Q: The target is nuclear transport factor 2 from Dictyostelium discoideum: MQSVDPQVVGVGKQFVEHYYGIFDSNRAGLTQIYQQQTTLTWEGKFLSGADAIVKHIVELPFQQTNRKINSIDCQQTYQPGIMITVTGTLIIDGEAKNQLKFVQVFNLASNNGSFLLINDFFRLVLD

The starting binder is: MSSPARREYQAKRRRLDRAAQRYMIQALQAPDDPRERARIRGGLREVRRALKSGRPADLDAAIRLVDQD

Backbone model:
Amino acid sequence: MQSVDPQVVGVGKQFVEHYYGIFDSNRAGLTQIYQQQTTLTWEGKFLSGADAIVKHIVELPFQQTNRKINSIDCQQTYQPGIMITVTGTLIIDGEAKNQLKFVQVFNLASNNGSFLLINDFFRLVLD
Amino acid sequence: MSSPARREYQAKRRRLDRAAQRYMIQALQAPDDPRERARIRGGLREVRRALKSGRPADLDAAIRLVDQD
Repeated sequence: MQSVDPQVVGVGKQFVEHYYGIFDSNRAGLTQIYQQQTTLTWEGKFLSGADAIVKHIVELPFQQTNRKINSIDCQQTYQPGIMITVTGTLIIDGEAKNQLKFVQVFNLASNNGSFLLINDFFRLVLD
Repeated sequence: MSSPARREYQAKRRRLDRAAQRYMIQALQAPDDPRERARIRGGLREVRRALKSGRPADLDAAIRLVDQD
């Protein structure tokens, strides 16, 4: 039976929990995660660098989000690093009737025993 | 409330639920234009207020707002 290294899965899941914990509680705190070299494509809009990315996220026209994670898939990359794909649903401003499906992809680069976020893709899954 | 009146009321609520969803999608798509962001935020606020109150007059007012967009 083949499986992804449990350590890779553990790191990836820990990153996702940390990221959404900050996003959903106080998204200005994402300055802890986004780097100068990070790029984000948010619903097709390309943003480069922590300042631009965090500004974009903070200025989204809602107060809070909550989400349910449906899946987290992790693989080691040749970079080396970890590619993470997340699917789930999110709720804006407590509107439980209007759950929005999303996918997000994180690419973490290995850097001297730690991991840095270098690529981020966010998409609503619309019919 | 009669059966036709109840169906009409529920249709109005469903129309506003769909409008709220459209505003939420637009909010996450994050238009650059501040006027668009203000329109989205205002529209969502008014639709939510109408749905919370449930009064037919509030629903009708919110529908008129949505139809202008």

All structures and outcomes here are computed predictions, untested by experiment.

Binder M24 lies against target I92, E95 and N98, while R48 forms salt bridges with target D93 and E95. How's binding affected by M24->Q/R48->M?

A: Negatively, by prediction, so the starting design remains the reference. No reliable pose emerges, but polar glutamine may suit the target's hydrophobic I92 poorly.

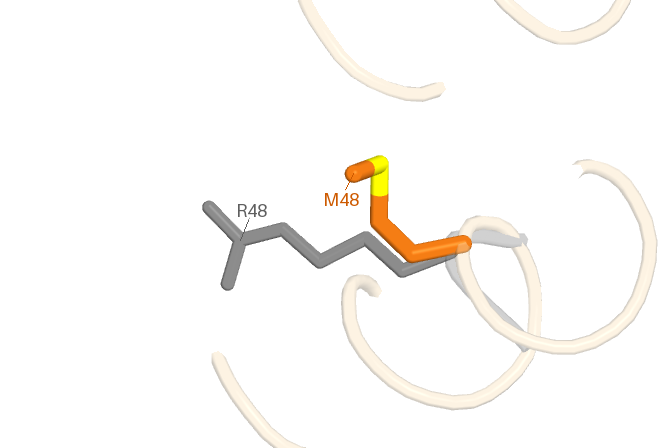
R48->M, with the old binder overlaid on the new pose, has the old side chain gray and the new orange; target residues, blue elsewhere, are too distant to draw. In every panel, a dashed line is a polar contact in that particular model; some don't hold up in repeat predictions, and the text doesn't count them.

Q: Binder D17 grazes target K97 and N98. L28 contacts target F62, I92 and L124, and its backbone hydrogen-bonds to W42. Can D17->V/L28->F out-bind the reference?

A: No, a tie is predicted, and the reference stays. Valine remains peripheral, while phenylalanine adds packing with target W42, L90, L100 and F122. Lost polar links to target E43 and D93 may offset that.

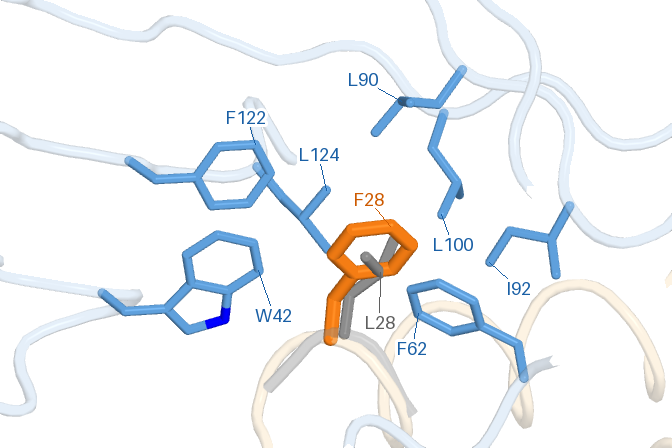
L28->F among target W42, F62, L90 and F122.

Q: Binder A27 rests on target P61, and D17 is at the fringe. For binding, is D17->T/A27->I an upgrade or a downgrade?

A: A slight predicted downgrade. The pose is uncertain, though branched isoleucine may crowd that proline.

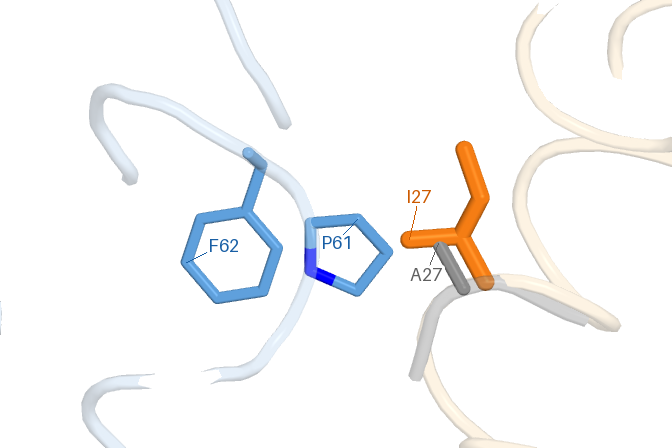
A27->I beside target P61 and F62.

Q: Binder Q21 touches target L100, and R48 pairs with target D93 and E95. How does Q21->K/R48->H affect binding?

A: Probably negatively, in the model. With no dependable placement, contacts cannot say why.

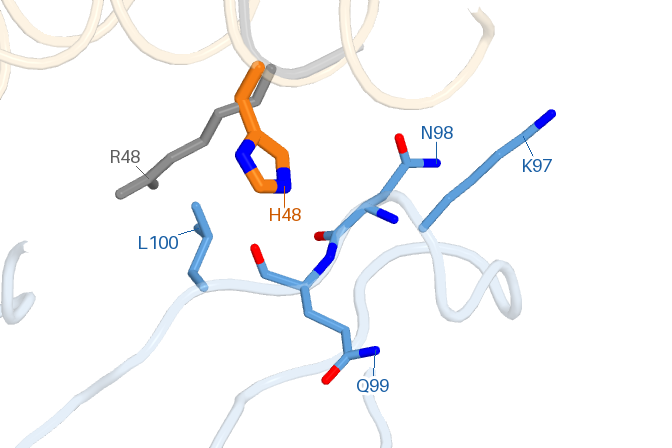
R48->H, old binder overlaid on the new pose, with target K97, N98, Q99 and L100.

Q: Binder I25 meets target L124 and L126, near L28's contacts with F62 and I92. Can the I25->F/L28->F variant bind better than the reference?

A: No, it is expected to tie and is not kept. Where the two rings sit is unresolved.

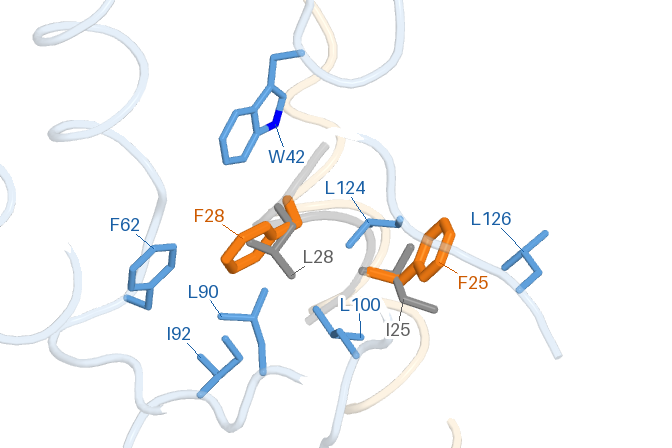
I25->F/L28->F with target W42, F62, L124 and L126.

Q: Binder M24 covers target I92, E95 and N98, and R48 bridges to target D93 and E95. Is M24->A/R48->M an upgrade or a downgrade?

A: A large predicted upgrade, and the new reference. A24 touches only target I92, and M48 lies against target E95 without a salt bridge. On the binder's second helix, R37 now reaches target P61, and L44 target I92. The smaller alanine may let the helices settle closer. Since the earlier glutamine variant also carried M48, alanine is clearly preferred to glutamine at 24.

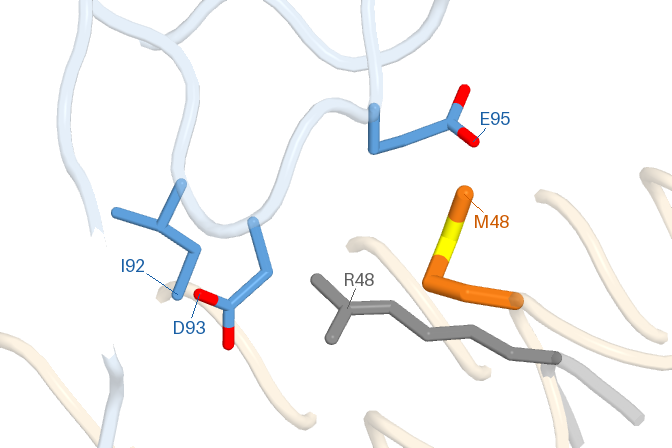
R48->M near target I92, D93 and E95.

Q: Binder loop residue A30 only brushes target W42, H56 and L60, and S53 makes no lasting contact. How's binding affected by A30->W/S53->R?

A: Very positively, the model says, and both substitutions carry forward. W30 spreads over target E59, L60 and P61 and hydrogen-bonds to E59's backbone. R53 stays uninvolved, so the broad indole is the likelier cause, though it is not isolated.

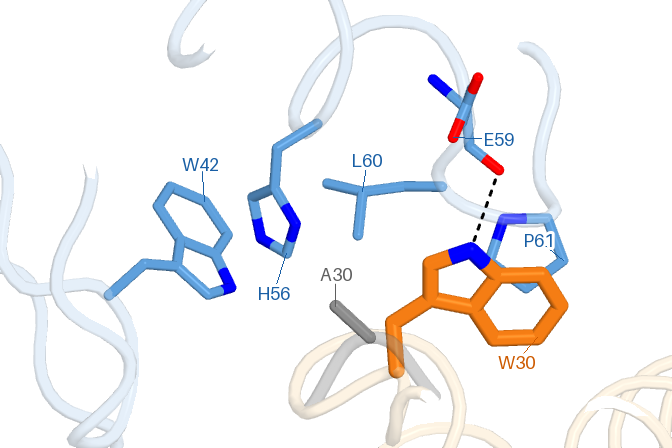
A30->W with target H56, E59, L60 and P61.

Q: Binder I25 now contacts target L100, L124 and L126, and L44 contacts target I92. Can I25->F/L44->I out-bind the reference?

A: No, it is predicted to fall far short. F25 keeps the same partners, but binder positions 24, 44 and 48 all lose target I92. Either change in shape could disturb how the helices sit.

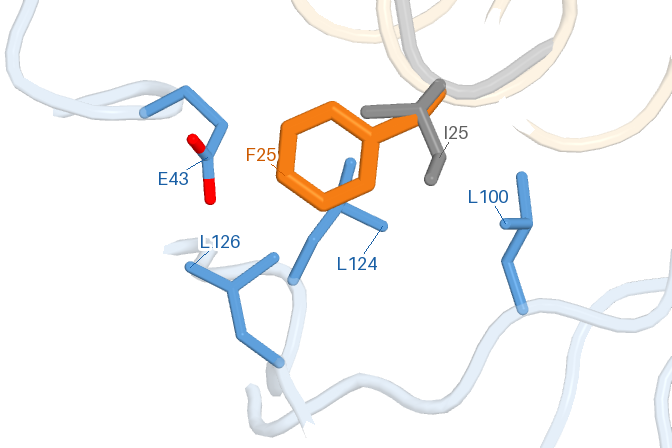
I25->F near target L100, L124 and L126.

Q: Binder A24 touches target I92, and W30 covers target E59 through P61. Is A24->M/W30->P an upgrade or a downgrade?

A: A large computed downgrade. M24 adds target E95, N98 and L100, but P30 retains only target L60 and P61. Proline cannot donate the hydrogen bond, and renewed bulk at 24 may also hurt.

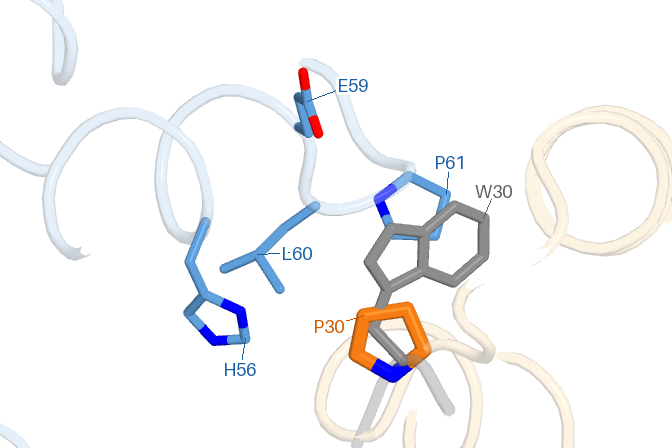
W30->P beside target E59, L60 and P61.

Q: Binder A27 sits against target P61 and F62, and L28 against target F62, L100 and L124. What does A27->L/L28->Y do to binding?

A: It sharply weakens predicted binding, leaving no trustworthy pose. Crowding at 27 or a hydroxyl buried among hydrophobic residues could be responsible.

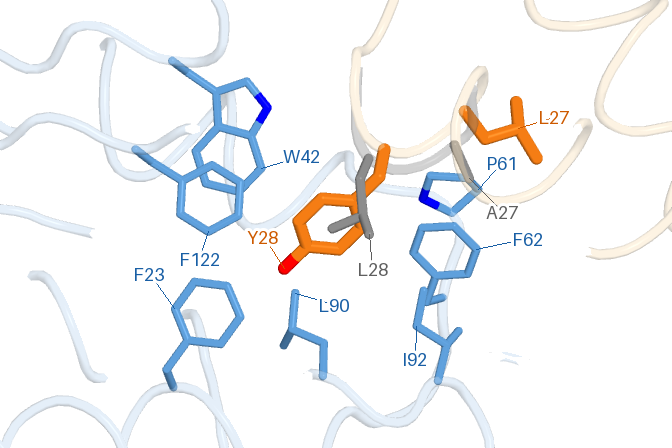
A27->L/L28->Y with target W42, P61, F62 and I92.

Q: Binder L28 occupies that hydrophobic pocket, and W30 bonds to target E59. Can L28->F/W30->E out-bind the reference?

A: No, it falls far short in the model. F28 contacts more of the pocket, while E30 trades target E59 through P61 for hydrogen bonds to target K45 and H56. Since F28 appeared in two ties, losing tryptophan is the likelier problem.

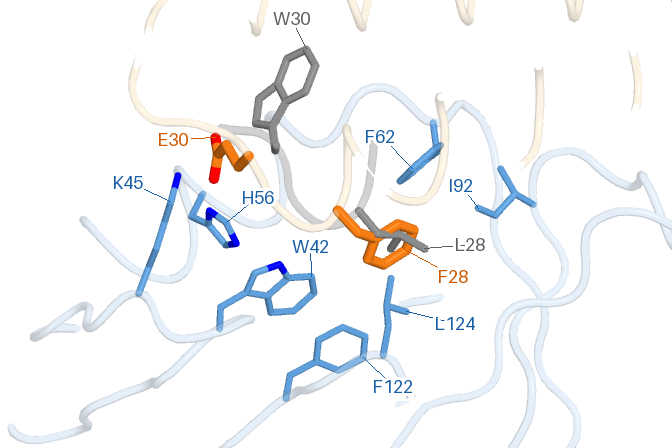
L28->F/W30->E with target W42, K45, H56 and F62.

Q: Binder Q29 hydrogen-bonds to target E43, and W30 to target E59. Is Q29->N/W30->F an upgrade or a downgrade?

A: A steep downgrade is predicted. Both bonds vanish, and both new residues bond through their backbones to target K45. F30 lies along target H56, E59 and L60, but lacks the indole's NH. That, or asparagine's shorter reach, may explain the drop.

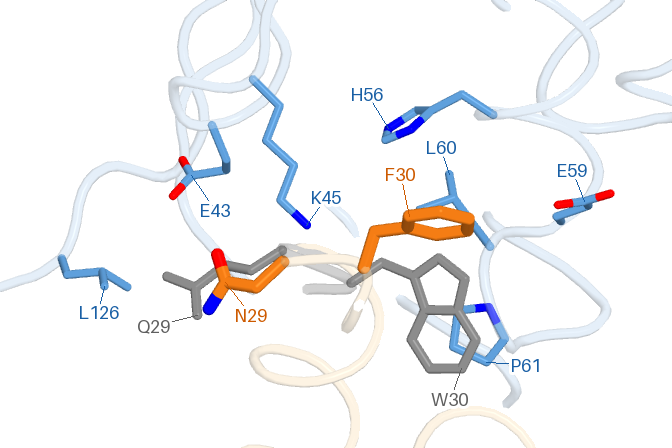
Q29->N/W30->F with target E43, K45, H56 and E59.

Q: Binder A27 meets target P61 and F62, and D32 forms a salt bridge with target K45. How's binding affected by A27->V/D32->E?

A: Negatively, as modelled. E32 keeps the bridge and V27 adds target I92, but binder A24 loses I92 and W30 loses its packing against target E59. Even modest bulk at 27 may displace its neighbours.

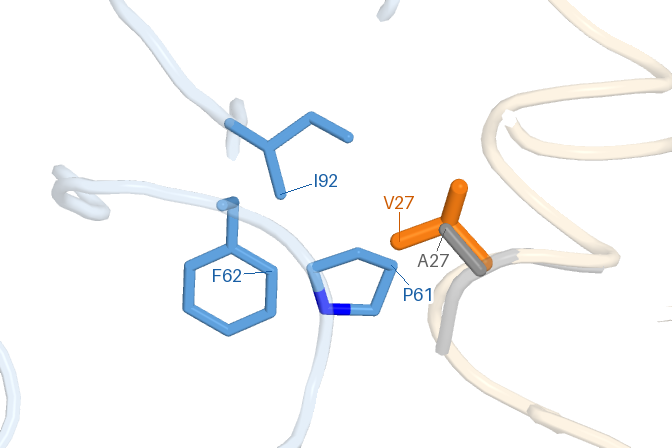
A27->V with target P61, F62 and I92.

Q: Binder Q21 skims target N98, Q99 and L100, while Q29 bonds to target E43. Can Q21->R/Q29->S out-bind the reference?

A: No, its predicted binding is far weaker, and its placement is unclear. Serine may be too short to reach target E43, though arginine could contribute.

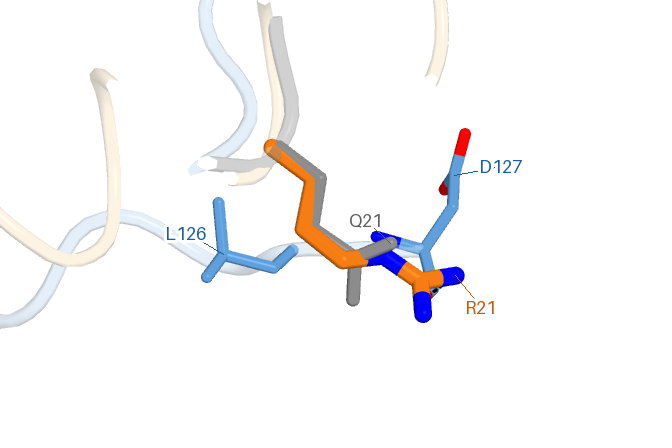
Q21->R, old binder overlaid on the new pose, with target L126 and D127.

Q: Binder M48 touches target I92 and E95, while Q68, in the third helix, has no regular partner. Is M48->P/Q68->R an upgrade or a downgrade?

A: A predicted upgrade, which becomes the reference. P48 keeps only target E95, and R68 stays off the interface. Binder Q21 gains a hydrogen bond to target Q99's backbone, A24 reaches target L100, and L28 settles against target W42. Proline often bends helices and might improve the fit that way, but neither substitution is tried alone.

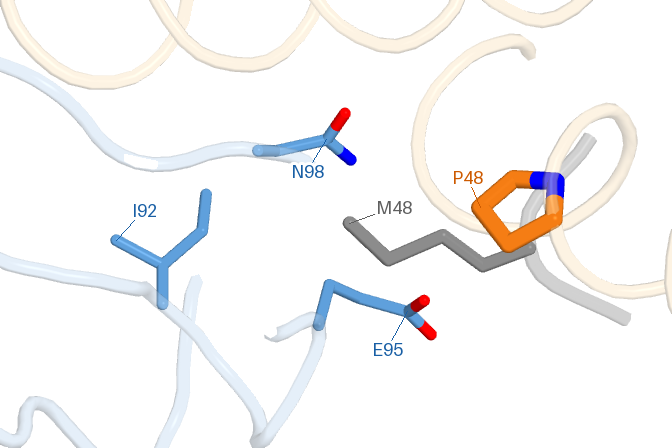
M48->P near target I92, E95 and N98.

Q: Binder A27 contacts target P61 and F62, and L28 nestles among target W42, F62, I92, L100, F122 and L124. How does A27->G/L28->F affect binding?

A: Very negatively, by prediction, with no settled pose. Glycine removes a contacting methyl group and may loosen the helix that presents residue 28.

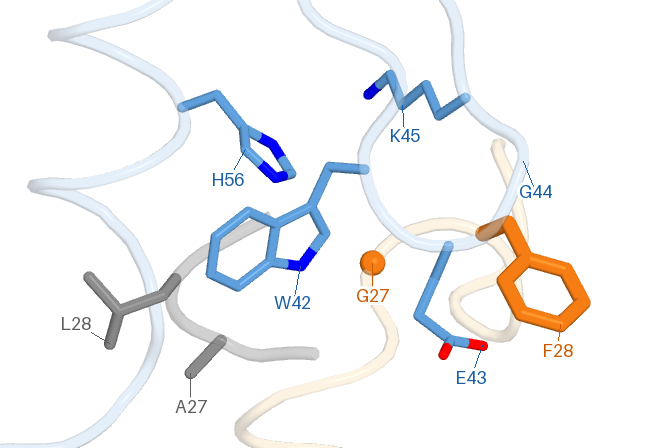
A27->G/L28->F, old binder overlaid on the new pose, with target W42, E43, K45 and H56.

Q: Binder Q21 touches target N98 and bonds to Q99, while W30 covers target E59 through P61. Can Q21->R/W30->A out-bind the reference?

A: No, it is expected to fall short. R21 keeps the bond to target Q99, but A30 hardly reaches the target, suggesting that the missing indole is the main cost.

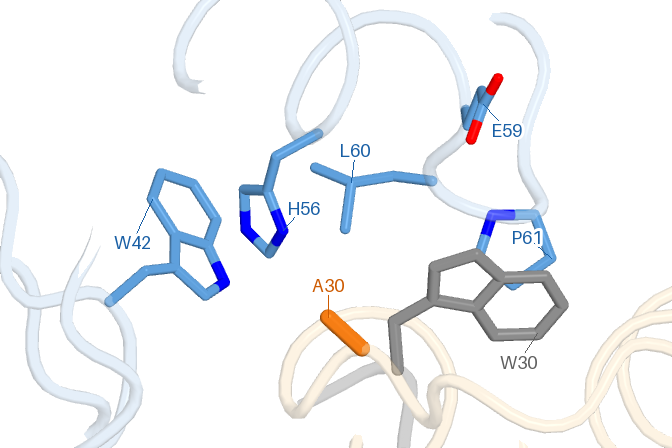
W30->A with target H56, E59, L60 and P61.

Q: Binder W30 bonds to target E59, and K52 forms a salt bridge with target E95. Is W30->M/K52->N an upgrade or a downgrade?

A: A large predicted downgrade. M30 contacts target H56, E59 and L60 and bonds through its backbone to K45, but loses P61 and the E59 hydrogen bond. N52 gives up the salt bridge. Both losses may matter.

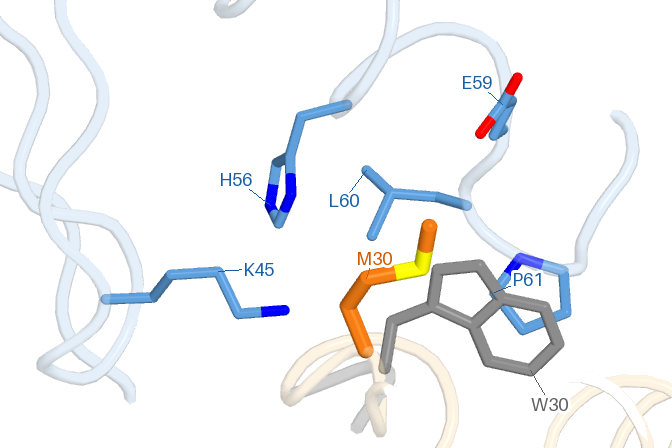
W30->M with target K45, H56, E59 and L60.

Q: Which design comes out best overall?

A: The one carrying M24->A/A30->W/R48->P/S53->R/Q68->R, predicted to bind far better than the start, with a confidently modelled interface: MSSPARREYQAKRRRLDRAAQRYAIQALQWPDDPRERARIRGGLREVPRALKRGRPADLDAAIRLVDRD

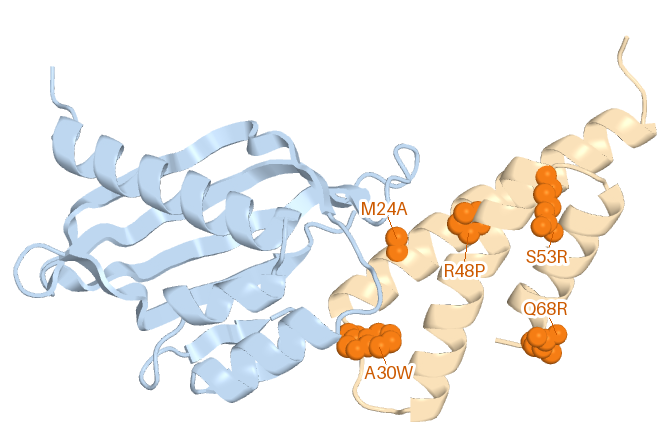
The final complex, with the target pale blue, the binder pale orange and the substituted side chains as orange spheres.

Q: What does this target want from a binder?

A: The predictions favor a helix that places L28 in the target's hydrophobic pocket around W42, F62 and L124, with binder I25 alongside and small alanines at 24 and 27. Phenylalanine at 28 can touch more but shows no benefit. In the following binder loop they favor tryptophan at 30, covering target E59 through P61 and donating a hydrogen bond. Every variant replacing it fares worse, though each carries a second substitution.

Around that core, the preferred binder has glutamines at 21 and 29 bonding to target Q99 and E43, while its D32, R37 and K52 pair with target K45, E59 and E95. Binder L44 rests on target P61, and position 48 needs no salt bridge.

With the caution that substitutions come in pairs, the predictions argue against long side chains at binder position 24, glycine or added bulk at 27, tyrosine at 28, shorter side chains at 29, and giving up tryptophan at 30.